The target was 2-amino-4-hydroxy-6-hydroxymethyldihydropteridine pyrophosphokinase from Weeksellaceae, an enzyme of folate biosynthesis. Its binding site comprised the start of a helix, short stretches of strand and the neighbouring loops, and the binder was an 81-residue helical miniprotein.

Target sequence: MSQHEATLLLGSNLGDRKINIEVALRRIETEVGVIIEKTDLIITDPVEFDSNNFFCNIAVLIKTQYSPKKLLNLLKTIEREMGRAKDTLIAGGYQDRIIDIDIVLYNGLRFYCKDLEIPHQKHMYERDFSRRLLDALIKHKKQ

Starting binder sequence: SEYEERLMALMMRWAKQDLEAAENLEEDEEEERYYEQLMDQLGEQIAAEMGVEAVISPALRRRFKRELRRYKAELKARRAQ

In silico complex, binder last:
């Protein structure tokens, strides 16, 4: 089977952030592909984001059989199901996201379409923590 | 050619994955831009893997568009059942 390589960046700023990331990683391995490498978790300064909560972030490298667009749809489904399942317990109808999953790289492809830009612009060019995670992931791959 | 057949096979495999879940099967410029970029990029990667030149003829591009339209018509017919 053809296998494609994708780099994903995950974040959580609500609830038990480490558990949320672990749950998302398990769903990825069950529904999307095989995780080949992952970084350590990092904690991101809340001041860097317009949020009262800190983020935990991780980068992972996966192998998947899915196209970039199908991969996006599968990841968005994971986000929605995890967010909806937990957000319904938040008083006042607050809809913060428990998990974010972004495609950063896919097989060295470059394309810029409405709902899918690869490479991911903000993680590649605007966010220092993302660049540090991506660099760490490359170091693991070389090994 | 083997290059063209490998490129077409991958393009159609991905297009089928994309379209099976799509609610709107109508053509638009965004879809065309996506597959045009994808074909160029995959063509370069397959050519490099095979050690050949990445040449995508206008005929190959028309063939992909025909196959894409054919598959969309099949999907529309199935959904009307």
């Amino acid at each position: 089977m053809s296998q494609h390589e994708a780099t994903l960046l995950l974040g959580s700023n609500l609830g038990d952030r480490k558990i949320n990331i672990e749950v998302a990683l398990r769903r990825i391995e069950t529904e999307v592909g095989v995780i080949i490498e992952k970084t350590d978790l990092i904690i991101t300064d809340p001041v860097e984001f317009d949020s009262n909560n800190f983020f935990c972030n991780i980068a992972v490298l996966i192998k998947t059989q899915y196209s970039p667009k199908k991969l996006l749809n599968l990841l968005k489904t994971i986000e929605r199901e995890m967010g909806r399942a937990k957000d319904t317990l938040i008083a006042g109808g607050y809809q913060d996201r428990i998990i974010d999953i972004d495609i950063v790289l896919y097989n060295g492809l470059r394309f810029y379409c409405k709902d899918l830009e690869i490479p991911h612009q903000k993680h590649m060019y605007e966010r220092d923590f993302s660049r540090r995670l991506l660099d760490a992931l490359i170091k693991h791959k070389k090994q | 050619s083997e290059y063209e057949e490998r490129l077409m096979a991958l393009m159609m495999r991905w297009a089928k994955q994309d379209l099976e879940a799509a609610e709107n099967l109508e053509e638009d410029e965004e879809e065309e831009r996506y597959y045009e970029q994808l074909m160029d990029q995959l063509g370069e990667q397959i050519a490099a893997e095979m050690g050949v030149e990445a040449v995508i003829s206008p005929a190959l591009r028309r063939r992909f568009k025909r196959e894409l339209r054919r598959y969309k018509a099949e999907l529309k017919a199935r959904r009307a059942q």

All structures and effects described here were predicted by computation, and none was tested experimentally.

Initially, the binder's first helix placed Trp14, Gln17 and Asp18 against the target segment from Gln65 to Lys70, with Trp14 also reaching target His4, Tyr106 and Leu109. The second helix ran along target Asn107 to Lys114. Each mutant was built from, and compared with, the best design so far, called the reference.

The binder bearing the swap of glutamine 37 to tyrosine was predicted to hold the target less well than the reference. Glutamine had rested on target Phe111 and hydrogen-bonded to the backbone of Tyr112. Tyrosine kept only the packing, suggesting that an aromatic ring could not make up for the amide's bond.

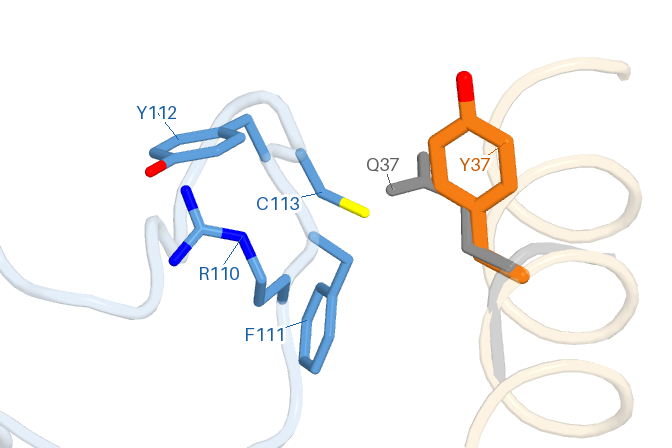
Glutamine 37 to tyrosine beside target Phe111 and Tyr112, with the old side chain gray, the new one orange and target residues blue. Throughout, dashed lines are the polar contacts of just the one model drawn; some don't hold up in repeat predictions, and the text doesn't count them.

Once glutamine 41 was changed to serine, the modelled interaction strengthened. Serine preserved the hydrogen bond to the backbone of target Arg110 and lay against Leu109 instead of Arg110. Binder Leu38 gained contact with target Phe111, while binder Gln17 lost its packing on target Lys70. The shorter side chain may have supplied the same bond with a closer fit. This mutant became the reference.

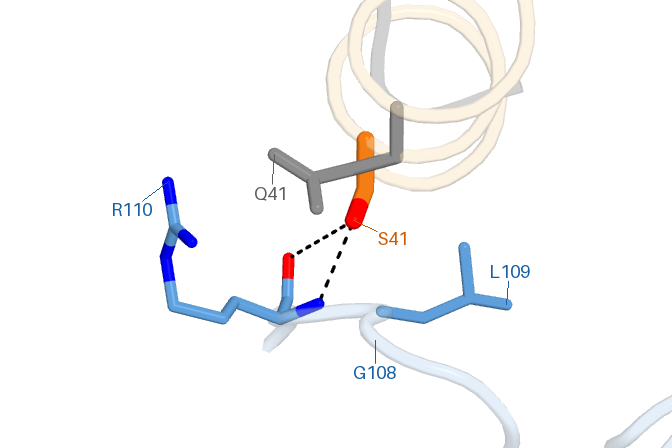
Glutamine 41 to serine, with target Gly108, Leu109 and Arg110.

Swapping glutamine 17 to leucine was expected to lower affinity sharply. Glutamine had hydrogen-bonded to the backbone of target Gln65 and Ser67 while touching Tyr66. The mutant could not be placed reliably on the target, plausibly because leucine has no polar group to make those bonds.

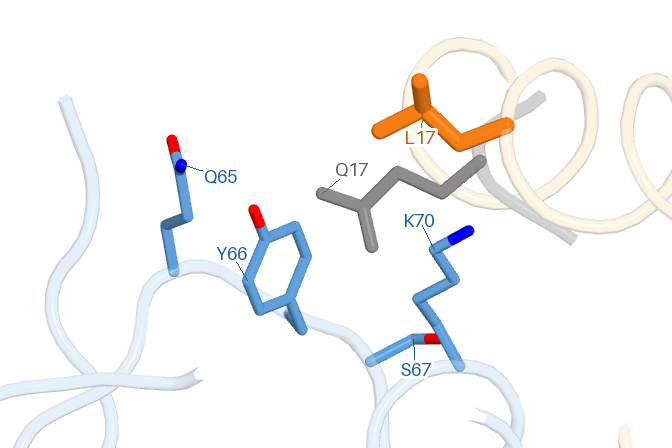
Glutamine 17 to leucine, with target Gln65, Tyr66, Ser67 and Lys70.

Taken on its own, alanine 21 to aspartate appeared to favor binding in the model. Alanine had only grazed target Lys70, whereas aspartate formed a salt bridge with it. The pairing of opposite charges probably explained the gain, and this mutant became the reference.

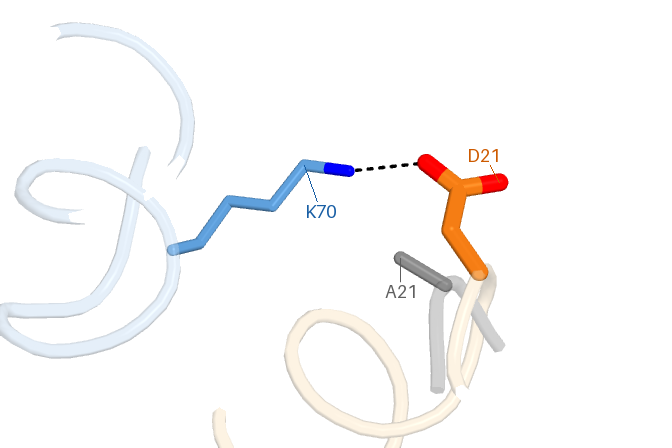
Alanine 21 to aspartate, with target Lys70.

In the predictions, leucine 38 to tryptophan severely compromised binding. Tryptophan retained leucine's contact with target Phe111 and also reached Ser67. However, binder Tyr34 lost its hydrogen bond to the backbone of target Lys69, and binder Gln45 came away from target Leu109. The bulky indole seemed to disturb its neighbours.

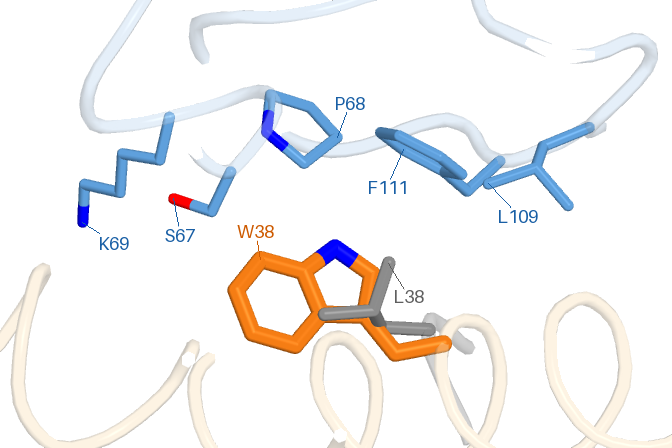
Leucine 38 to tryptophan, with target Ser67, Pro68, Leu109 and Phe111.

The mutant combining glutamate 20 to lysine with tyrosine 34 to arginine was predicted to bind far more weakly than the reference. Glutamate had formed a salt bridge with target Lys70, while tyrosine had bonded to the Lys69 backbone and lain against Lys69, Phe111 and Cys113. No dependable binding arrangement emerged. Placing positive charges near target lysines and removing the ring could both have contributed.

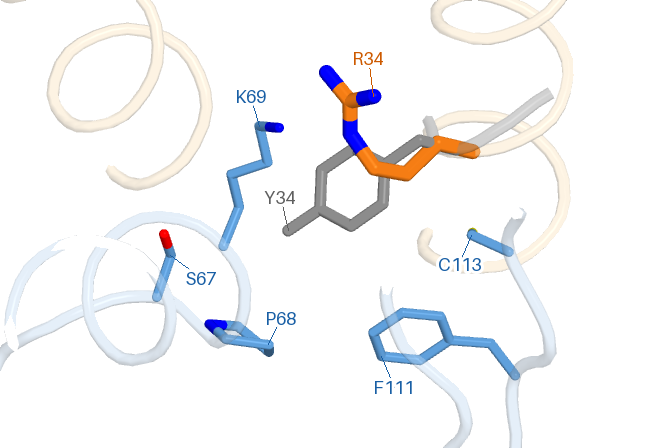
Tyrosine 34 to arginine, with target Lys69, Phe111 and Cys113.

Once tryptophan 14 to asparagine and aspartate 18 to glycine were introduced together, the computed interaction weakened drastically. Tryptophan had covered target His4, Ser67, Pro68, Tyr106 and Leu109, and aspartate had hydrogen-bonded to Ser67 and touched Lys69. This mutant's position on the target was also uncertain. It gave up a broad nonpolar surface and a polar anchor, and glycine tends to destabilize helices, so neither swap could be singled out.

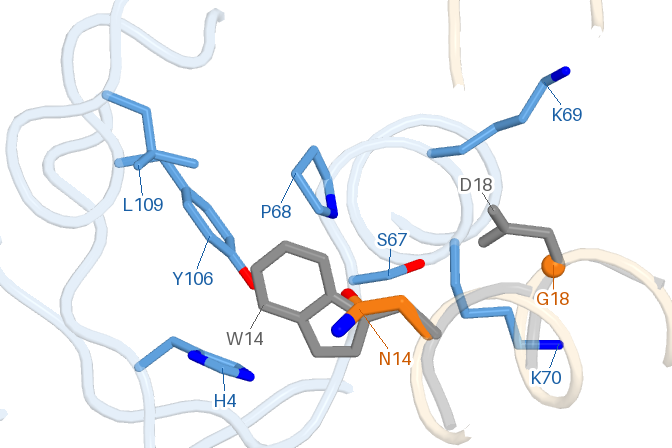
Tryptophan 14 to asparagine and aspartate 18 to glycine, with target His4, Ser67, Pro68 and Lys69.

The swap of glutamate 30 to phenylalanine was expected to reduce affinity. Both side chains lay against target Lys114, and binder Asp21 even gained packing on target Lys70. The contacts did not explain the decline, although a carboxylate may suit a neighbouring lysine better than a nonpolar ring does.

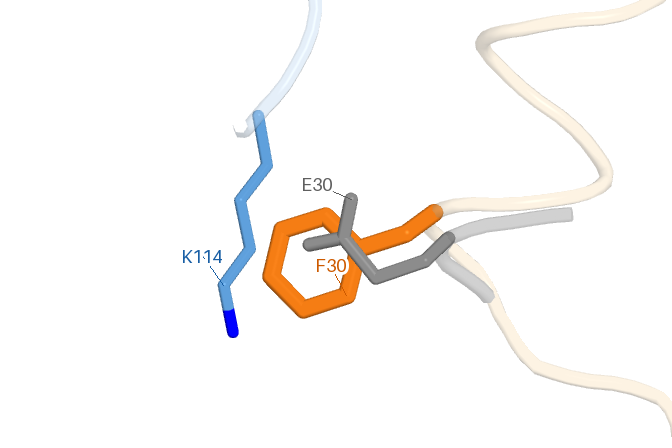
Glutamate 30 to phenylalanine, with target Lys114.

Taken together, tryptophan 14 to phenylalanine and alanine 59 to serine appeared to favor binding in the model. Phenylalanine stayed on target His4, Ser67 and Pro68 but no longer reached Tyr106 or Leu109. Binder Leu38 switched from target Phe111 to Pro68, binder Asp21 settled against target Lys70, and binder Gln45 left target Leu109. Position 59, in the third helix, made no lasting contact in either form. The smaller ring may have let the helices seat better, but neither swap was tried alone. Both were carried into the new reference.

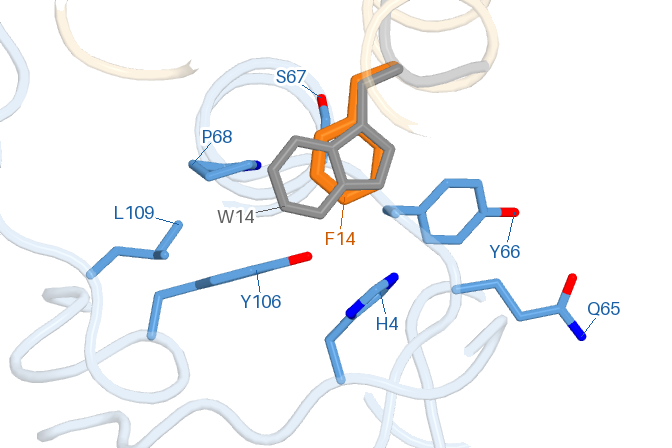
Tryptophan 14 to phenylalanine, with target His4, Ser67, Pro68, Tyr106 and Leu109.

According to the predictions, phenylalanine 14 to proline greatly impaired binding. Proline touched only target Ser67, abandoning His4 and Pro68, and binder Gln17 lost its bonds to the target backbone and its packing on Lys70. New contacts from binder Arg13, Glu30 and Arg33, to target Gln65, Cys113 and Phe111 respectively, did not compensate. Besides removing the aromatic ring, proline probably distorted the first helix.

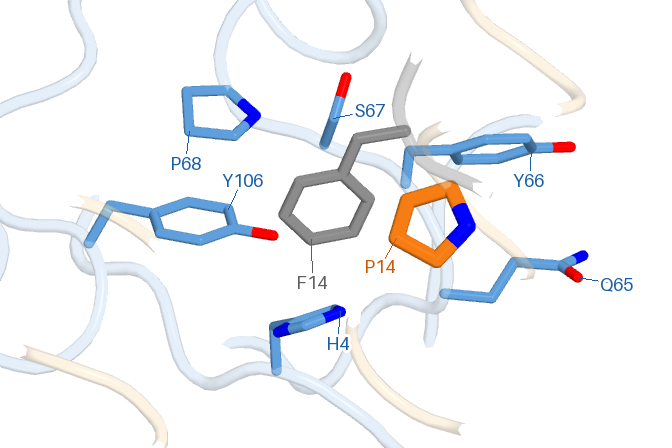
Phenylalanine 14 to proline, with target His4, Gln65, Ser67 and Pro68.

The binder carrying asparagine 24 to aspartate and leucine 38 to valine was predicted to grip the target less firmly than the reference. Position 24, in a loop, had no persistent target contact before or after. Valine touched target Phe111 in place of leucine's partner, Pro68, perhaps because it was too short to span the same gap.

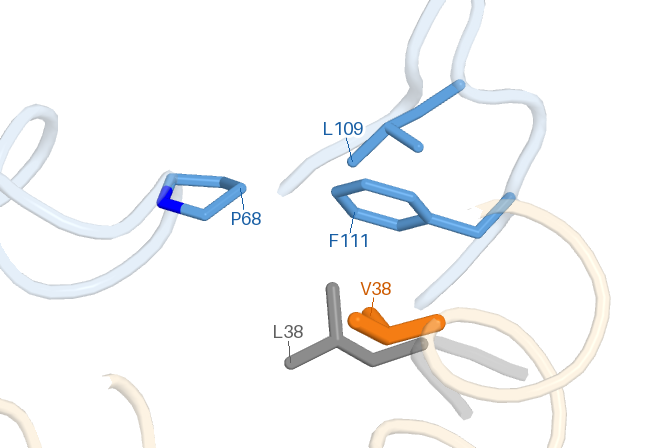
Leucine 38 to valine, with target Pro68, Leu109 and Phe111.

When asparagine 24 to aspartate was introduced alone, the modelled interaction persisted essentially unaltered, and the reference stayed as it was. Neither side chain engaged the target steadily. This pointed to valine 38 as the cause of the preceding loss.

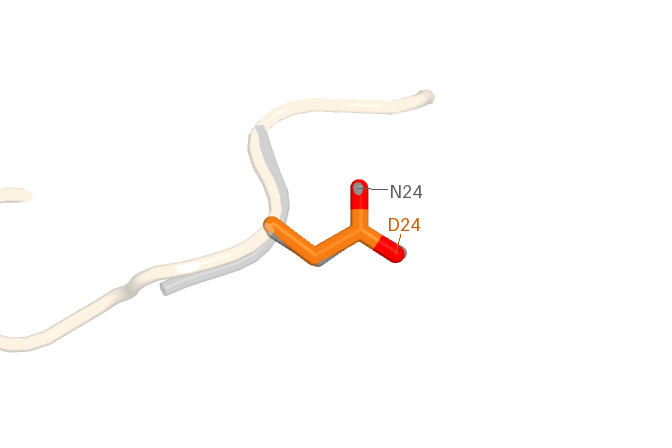
Asparagine 24 to aspartate, with no target residue close enough to draw.

Swapping binder arginine 69 to lysine was expected to leave affinity about the same. This third-helix position kept its positive charge and made no stable contact with the target in either form. The swap was not retained.

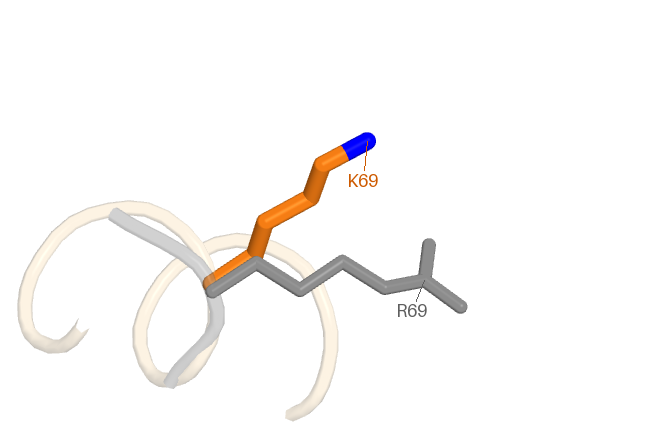
Binder arginine 69 to lysine, with no target residue nearby.

Taken as a pair, arginine 69 to lysine and glutamate 74 to arginine appeared neutral for predicted binding. Neither binder position held a target contact, which probably explained why even a charge reversal was tolerated. Binder Asp21 lost its packing on target Lys70 at no evident cost, and the reference was unchanged.

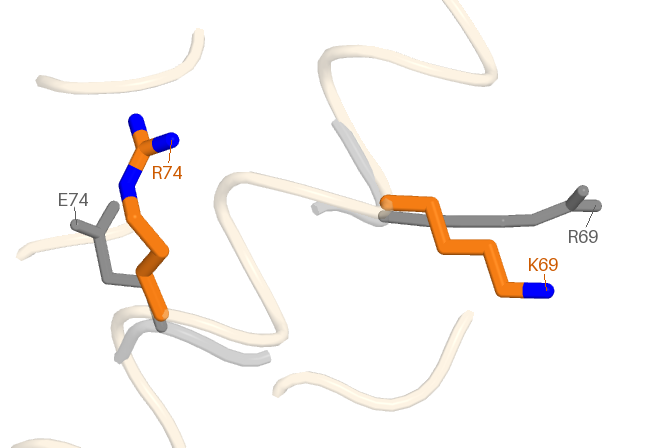
Binder arginine 69 to lysine and glutamate 74 to arginine, with no target residue in range.

In the calculations, glutamine 17 to methionine with glutamate 30 to glutamine compromised binding. Methionine lay against target Tyr66, Ser67 and Lys70 but lacked the bonds to the Gln65 and Ser67 backbone. Glutamine 30 still touched target Lys114, though without a negative charge. Both losses echoed earlier mutants, and either could have been responsible.

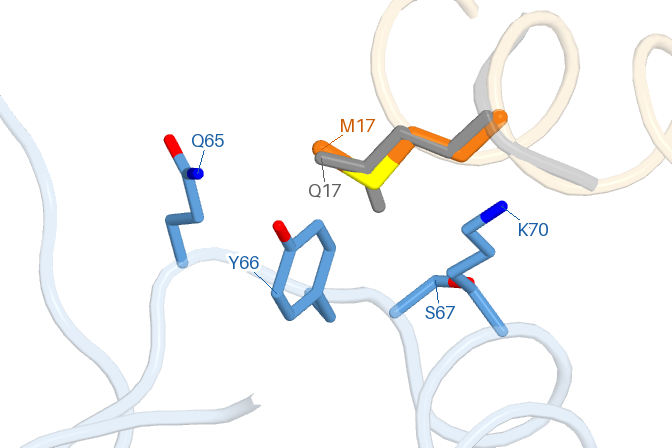
Glutamine 17 to methionine, with target Gln65, Tyr66, Ser67 and Lys70.

The binder bearing glutamine 37 to tryptophan was predicted to bind less well than the reference. Tryptophan spread across target Pro68, Leu109, Arg110 and Phe111 and bonded to the Arg110 backbone, and binder Phe14 gained contact with target Tyr66. Yet the bond to target Tyr112 disappeared, as it had with tyrosine. Binder Ser41 also lost its bond to target Arg110, and binder Tyr34 and Leu42 left target Cys113 and Leu109 respectively. The extra surface apparently did not repay the contacts it displaced.

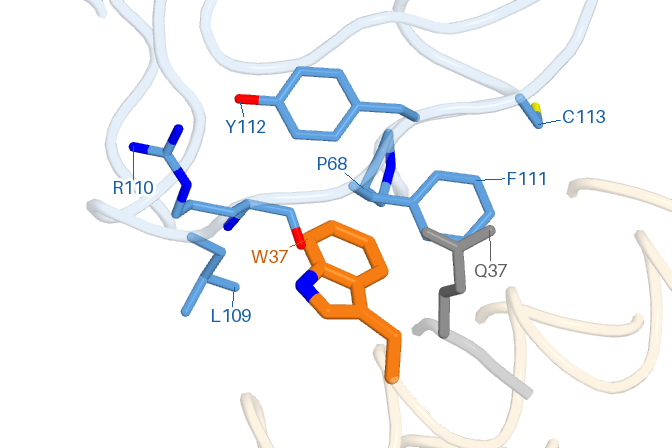
Glutamine 37 to tryptophan, with target Pro68, Leu109, Arg110, Phe111 and Tyr112.

The best design overall therefore combined glutamine 41 to serine, alanine 21 to aspartate, tryptophan 14 to phenylalanine and alanine 59 to serine. It was predicted to bind far better than the starting design, with a confidently modelled interface.

Final binder sequence: SEYEERLMALMMRFAKQDLEDAENLEEDEEEERYYEQLMDSLGEQIAAEMGVEAVISPSLRRRFKRELRRYKAELKARRAQ

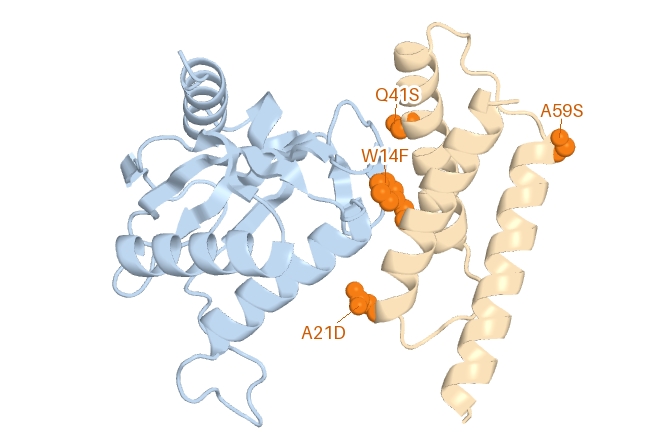
The final complex, with the target pale blue, the binder pale orange and the side chains that differ from the start as orange spheres.

For this target, the predictions favored polar side chains able to bond to its exposed backbone: binder Gln17 for target Gln65 and Ser67, Gln37 for Tyr112, and the small Ser41 for Arg110. They favored acidic residues near the target's lysines, most clearly Asp21 opposite Lys70, with less direct support for Asp18, Glu20 and Glu30. Packing was best served by an aromatic ring at binder position 14 over target His4 and Pro68, and by the medium-sized Leu38. The best design also kept Tyr34 against target Lys69, Phe111 and Cys113.

The predictions disfavored nonpolar residues at binder position 17, aromatic rings at 30 and 37, tryptophan or valine at 38, and proline at 14. They also argued against introducing positive charges at 20 and 34 together, or stripping the large ring from 14 along with the carboxylate from 18. The swaps tried at 24, 69 and 74, away from the interface, made little predicted difference.